User: How can a binder cover exposed hydrophobic side chains when charged residues lie all around them? That is the problem on the S1 motif domain of polyribonucleotide nucleotidyltransferase from Brucella melitensis biotype 1.

Target: GEIYEGTVVKTADFGAFVNFFGPRDGLVHISQLAADRVAKTTDVVKEGQKVWVKLMGFDERGKVRLSMK

Starting 92-residue minibinder: SAFEREARSFSEEQLDYMLDLLADAIDKGERALSMRHGATILRILRVHYSDEETKRKIRERLRLRHPGVSDATLQRMIDAYVRELDEEIASQ

Here is the predicted structure of the unmutated complex.
């Protein structure tokens, strides 16, 4: 998938929502935040942070799945 | 509470992602979503929806994946999963 710069808009213990290209958010699951195991989302990212994300695809409902690996 | 304030700040689109994650967990088990993360999601959803509405939204997702399965069977699967999440919440 292509790589984009996005902004972290919300964090939760299961991952981070990132706005990257247009008005929609994608989810970076906590397992996709870094190559090494991540204990807490906020150890890696925070709201407002600019991040590089890879577009992993769309689910059957058209939602965007993202990775930071 | 601080949790409730944070939970209220999620957008409808973000809540949709959370519902999809719960539906995946029912289909695919803990490999798809841990009980701890499912419990967090359920707590967030409860700030926005009644339990009946939450279960209905999950059932709609599962019905699309399993069109030959009765609503009663889907409801039993959802109820069992939510019960497990409630046990997880209680253990915290």
């Amino acid at each position: 998938g292509e790589i984009y710069e996005g902004t972290v808009v919300k964090t939760a213990d299961f991952g981070a929502f990132v706005n990257f290209f247009g008005p929609r958010d994608g989810l970076v699951h906590i397992s996709q935040l870094a190559a090494d195991r991540v204990a807490k989302t906020t150890d890696v990212v925070k709201e407002g942070q600019k991040v590089w994300v890879k577009l992993m695809g769309f689910d059957e409902r058209g939602k965007v799945r993202l990775s930071m690996k | 509470s601080a949790f409730e304030r944070e939970a209220r700040s999620f957008s409808e689109e973000q809540l949709d992602y959370m519902l999809d994650l719960l539906a995946d967990a029912i289909d695919k088990g803990e490999r798809a979503l841990s009980m701890r993360h499912g419990a967090t999601i359920l707590r967030i959803l409860r700030v926005h929806y009644s339990d009946e509405e939450t279960k209905r939204k999950i059932r709609e997702r599962l019905r699309l994946r399993h069109p030959g399965v009765s609503d009663a069977t889907l409801q039993r699967m959802i109820d069992a999963y939510v019960r497990e999440l409630d046990e997880e919440i209680a253990s915290q």

Expert: Covering nonpolar surface releases water, but burying a charge without a partner is costly. Every structure and outcome here is computed, and none has been confirmed by experiment.

User: The first round puts asparagine in place of the binder's His37, in helix 3. What happens?

Expert: Predicted binding is far weaker. Histidine rests against the target's Asp13 and Phe14 and hydrogen-bonds to the Asp13 backbone. The variant cannot be placed reliably, so the value of the ring is only an inference.

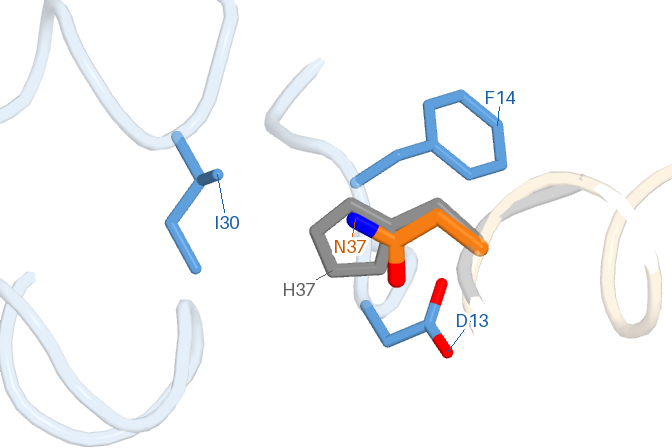
Asparagine (orange) in place of His37 (gray), overlaid on the earlier pose, with target Asp13, Phe14 and Ile30 (blue). Here and below, any dashes link polar atoms that lie close in one sampled model; the description keeps to bonds found in a majority of the models.

User: And glutamate in place of the binder's Arg61, in helix 4?

Expert: It scores above the start and becomes the best design so far. The arginine lies against the target's own Arg61, and glutamate turns that likely repulsion into a salt bridge. Binder Asp20 and Asp24 also gain bridges to target Arg65, while binder Asp16 loses one to target Arg61.

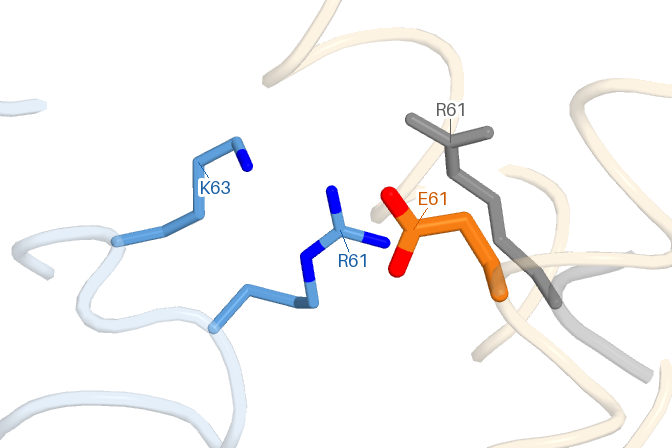
Glutamate in place of binder Arg61, with target Arg61 and Lys63.

User: With Glu61 kept, what about valine in place of Leu21, in helix 2?

Expert: Computed binding goes down sharply. Leucine spans the target's Phe14 and Leu27, whereas the shorter valine only grazes Leu27, probably leaving this hydrophobic patch poorly covered.

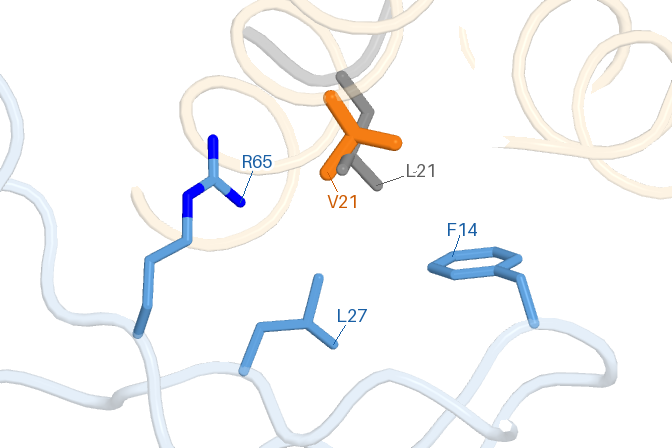
Valine in place of Leu21, with target Phe14, Leu27 and Arg65.

User: Glutamate in place of Phe10, in a binder loop?

Expert: This variant is predicted to bind far more weakly. The ring lies against the target's Lys10, Ala12 and Phe17. No dependable arrangement emerges with glutamate, whose charge presumably makes it a poor substitute for that nonpolar packing.

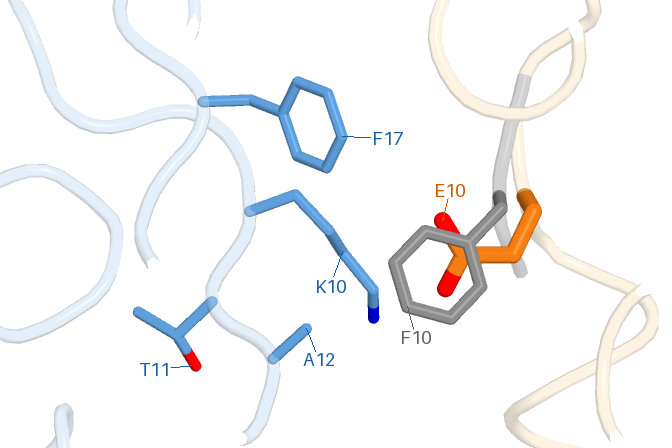
Glutamate in place of Phe10, overlaid on the earlier pose, with target Lys10, Ala12 and Phe17.

User: How does tryptophan in place of Leu21 fare?

Expert: It scores far below the best design so far. Tryptophan still meets the target's Phe14 and Leu27 and adds His29, but binder Tyr17 loses its packing against target Val64. The extra bulk may disturb neighbouring contacts.

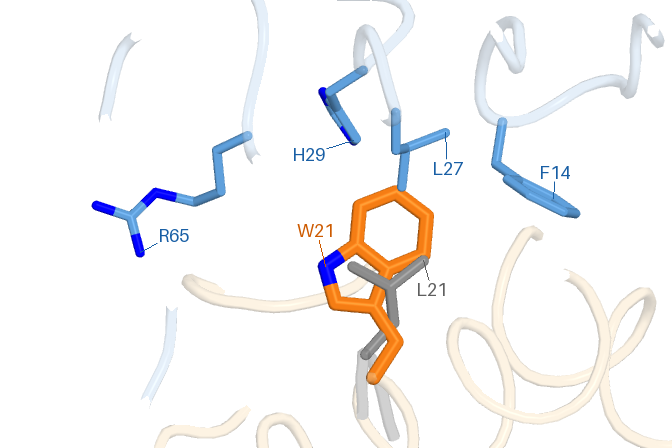
Tryptophan in place of Leu21, with target Phe14, Leu27 and His29.

User: And tryptophan in place of Glu13, in the binder's helix 2?

Expert: Predicted binding is much stronger, and the mutation is carried forward. Glutamate holds a negative charge near the target's Asp25. Tryptophan keeps the contact with target Arg24 and the hydrogen bond to the Asp25 backbone, and also lies against Asp25 and Lys63. Less repulsion and broader packing probably outweigh the loss of both bridges to target Arg65 and one hydrogen bond from binder Tyr17.

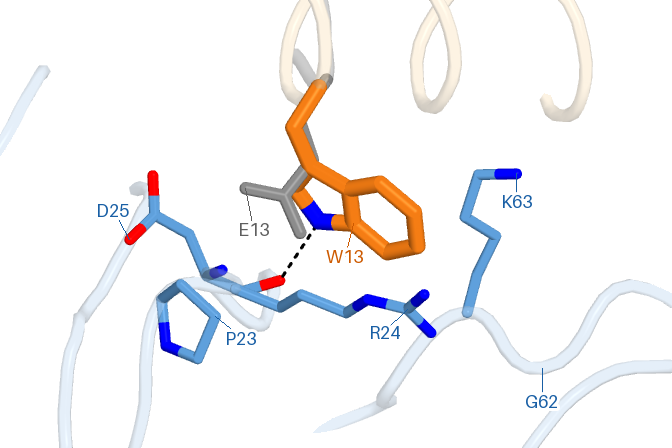
Tryptophan in place of Glu13, with target Arg24, Asp25, Gly62 and Lys63.

User: With Trp13 and Glu61 present, what does phenylalanine in place of Leu21 do?

Expert: Computed binding goes down a long way. The ring keeps leucine's contact with target Leu27 but loses Phe14. Smaller and larger replacements alike fall short, which suggests that shape matters here beyond hydrophobicity.

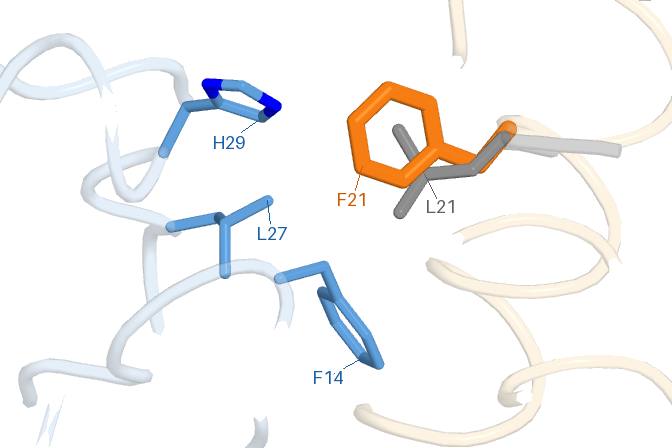
Phenylalanine in place of Leu21, with target Phe14, Leu27 and His29.

User: Aspartate in place of Leu64, in helix 4?

Expert: Predicted binding is about the same, so leucine stays. A glancing contact with target Arg61 becomes a salt bridge, whose benefit may be offset by the cost of pulling water from the charges.

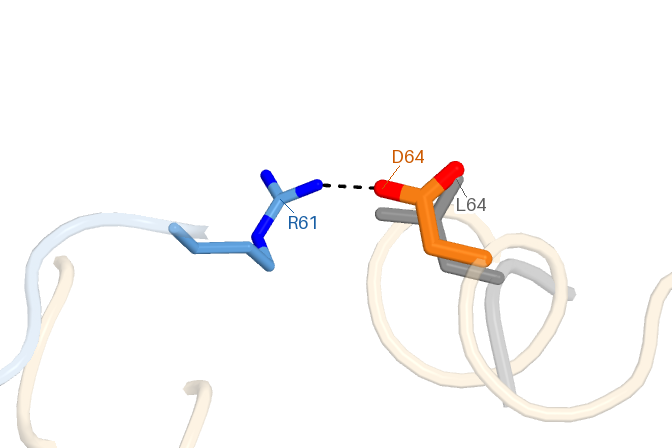
Aspartate in place of Leu64, with target Arg61.

User: What about arginine in place of Tyr17, in helix 2?

Expert: The design is predicted to bind much more weakly. Tyrosine nestles among the target's Phe17, Gly26, Leu27, Lys63 and Val64 and hydrogen-bonds to the Val64 backbone. The variant's placement is uncertain, but a flexible cation seems ill suited to replace that ring.

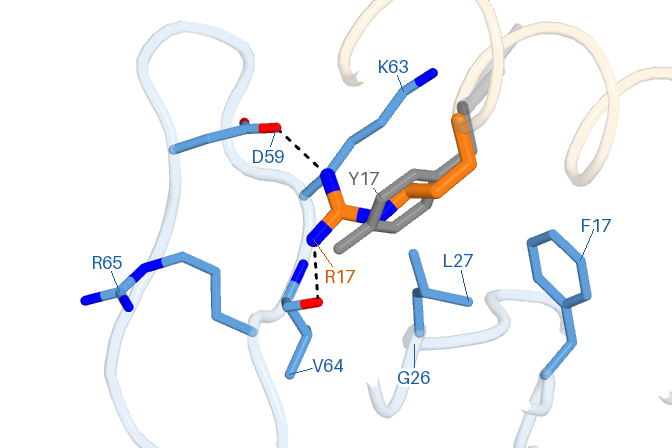
Arginine in place of Tyr17, with target Phe17, Gly26, Leu27, Lys63 and Val64.

User: Threonine in place of Asp16, next door?

Expert: It scores level with the best design so far and is not kept. Either side chain only brushes the target's Lys63 in this comparison.

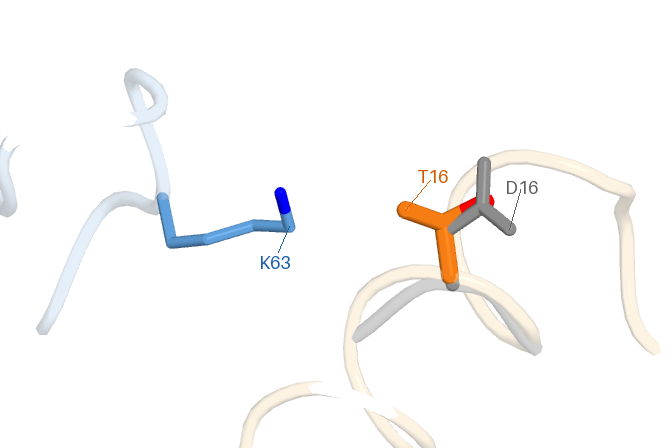
Threonine in place of Asp16, with target Lys63.

User: The next round puts isoleucine in place of the binder's Glu61. How does it compare?

Expert: Computed binding goes up, making this the best design so far. By now glutamate hardly reaches target Arg61, while isoleucine sits against it, plausibly using the nonpolar stretch of the arginine side chain.

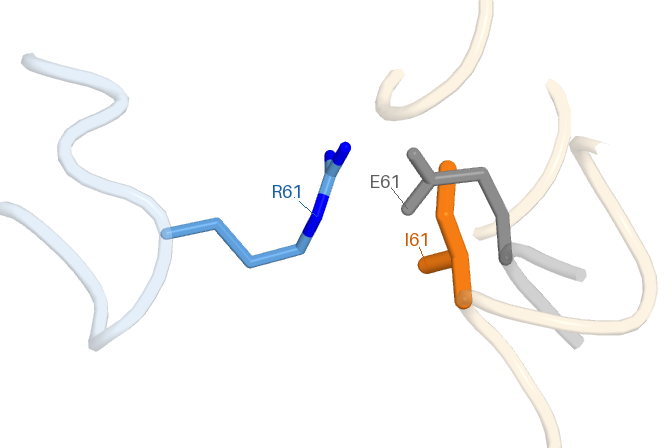
Isoleucine in place of Glu61, with target Arg61.

User: Keeping Trp13 and Ile61, what about aspartate in place of Glu6, in helix 1?

Expert: Predicted binding is essentially unchanged, and glutamate stays. Both acids form a salt bridge with the target's Lys10 and sit near the like charge of its Glu47.

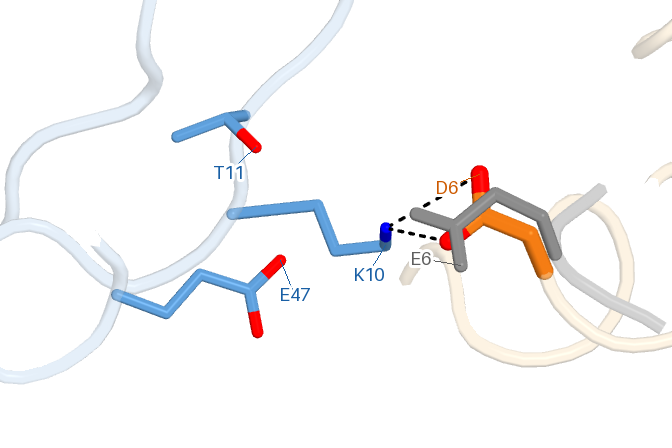
Aspartate in place of Glu6, with target Lys10, Thr11 and Glu47.

User: Serine in place of Tyr17?

Expert: That scores below the best design so far. Serine still touches the target's Phe17 and Lys63 but gives up Gly26, Leu27 and Val64, including the backbone hydrogen bond. Its hydroxyl apparently cannot reach as far as tyrosine's.

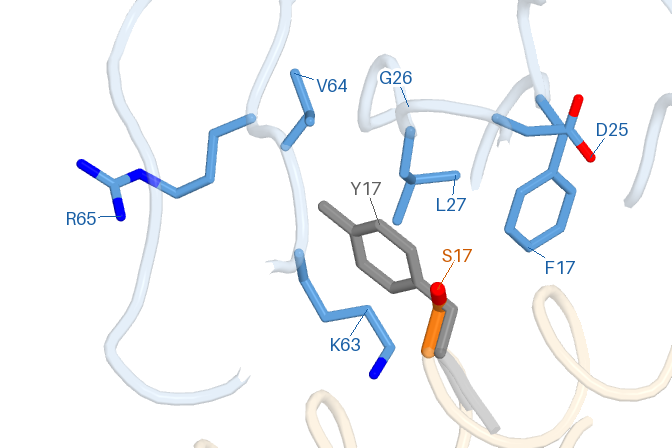
Serine in place of Tyr17, with target Phe17, Gly26, Leu27, Lys63 and Val64.

User: And glutamine in place of the binder's Arg65, in helix 4?

Expert: Computed binding holds steady, so arginine remains. The position looks peripheral, with a faint contact to target Asp59 giving way to a faint one to Glu60.

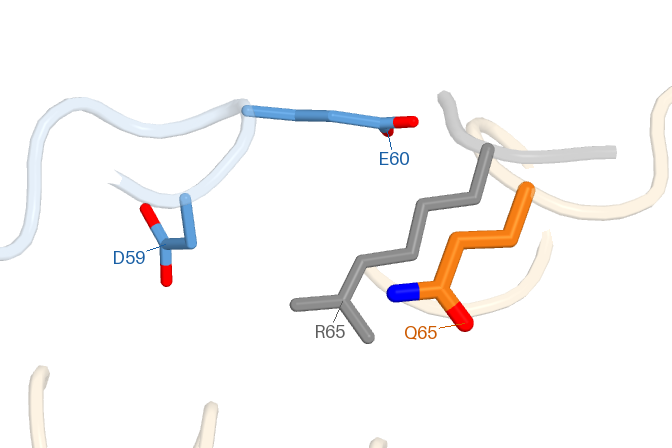
Glutamine in place of binder Arg65, with target Asp59 and Glu60.

User: Glycine in place of Ala25, in helix 2?

Expert: The two score about equally, and alanine is retained. Neither makes a lasting contact with the target.

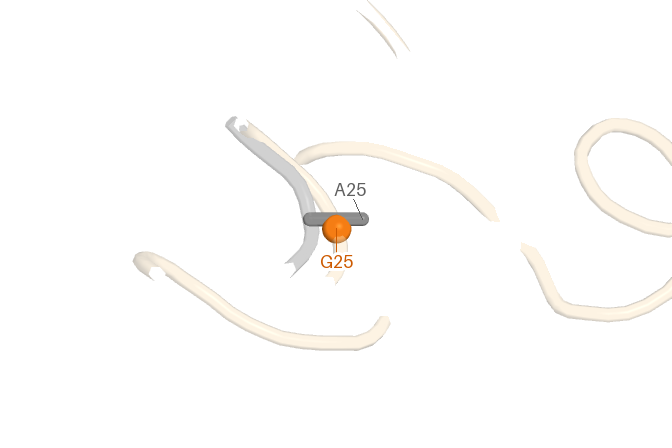
Glycine in place of Ala25, with no target residue near enough to draw.

User: What does aspartate in place of Ile61 do?

Expert: Predicted binding is weaker. Aspartate keeps the contact with target Arg61 and adds a salt bridge, but packing is lost between binder Trp13 and target Gly62, and between binder Asp20 and target Arg61. Those losses may cost more than the charge pair returns.

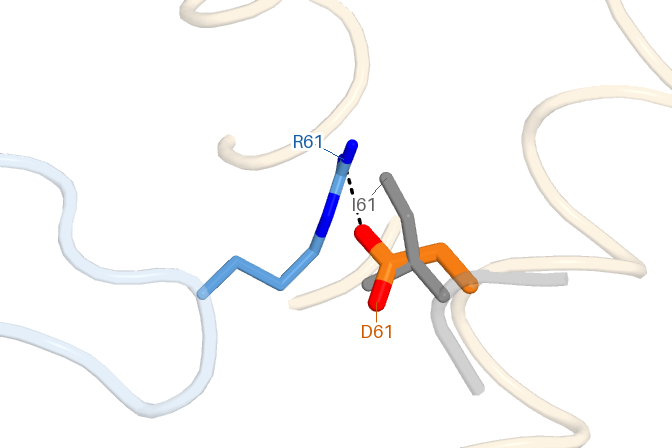
Aspartate in place of Ile61, with target Arg61.

User: Phenylalanine in place of Ile41, in helix 3?

Expert: Computed binding goes down steeply. Both residues touch target Phe14, but with the ring present, binder Leu21 loses target Phe14 and Leu27, and binder Met18 loses target Phe17. The larger side chain probably props the surfaces apart.

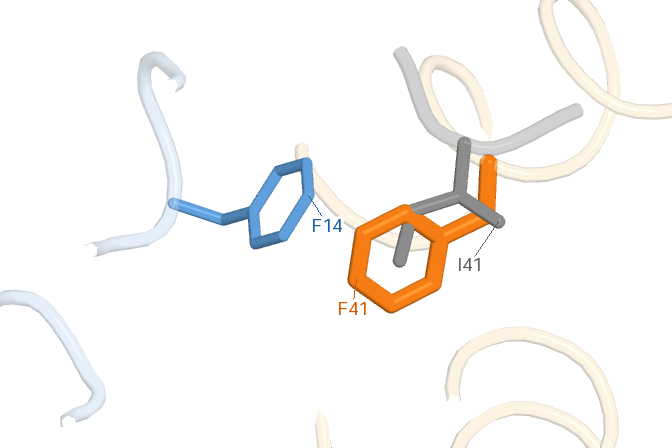
Phenylalanine in place of Ile41, with target Phe14.

User: Lysine in place of the binder's Arg65?

Expert: There is no clear change in predicted binding, and the mutation is not kept. Like glutamine, lysine skims the target's Glu60 instead of Asp59.

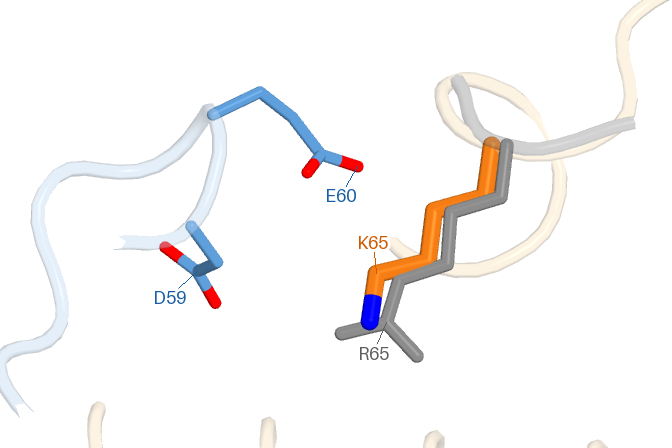
Lysine in place of binder Arg65, with target Asp59 and Glu60.

User: Which design ranks highest overall?

Expert: The one with tryptophan in place of Glu13 and isoleucine in place of Arg61. It is predicted to bind far more tightly than the start, with a confidently modelled interface.

Its sequence: SAFEREARSFSEWQLDYMLDLLADAIDKGERALSMRHGATILRILRVHYSDEETKRKIREILRLRHPGVSDATLQRMIDAYVRELDEEIASQ

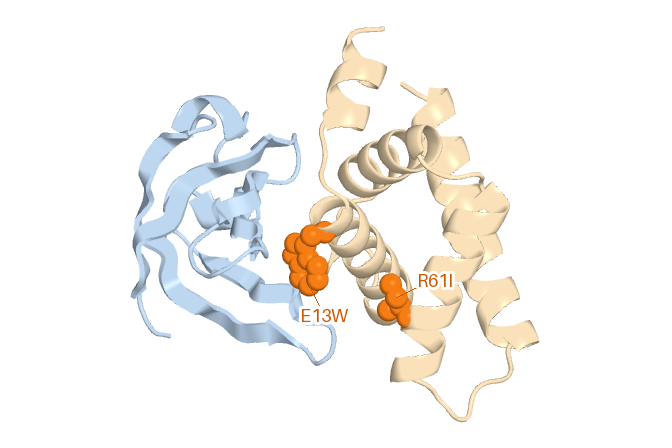
The final complex, with the target pale blue, the binder pale orange, and binder Trp13 and Ile61 as orange spheres.

User: What does this target want from a binder?

Expert: The predictions favor a closely fitted cover over the target's Phe14, Phe17 and Leu27. On the binder, that means aromatic rings at Phe10 and Tyr17 and branched aliphatic side chains at Leu21 and Ile41, with Tyr17 and His37 hydrogen-bonding to the target's backbone.

At the charged rim, they favor packing against the target's side chains: a broad ring at binder position 13 and a branched nonpolar residue at 61. An added salt bridge does not by itself strengthen predicted binding, and binder positions 6, 16, 25, 64 and 65 tolerate the mutations tried.

They argue against like charges facing the target's Asp25 or Arg61, resizing binder Leu21, enlarging Ile41, and trading the rings at binder positions 10, 17 and 37 for charged or small polar side chains.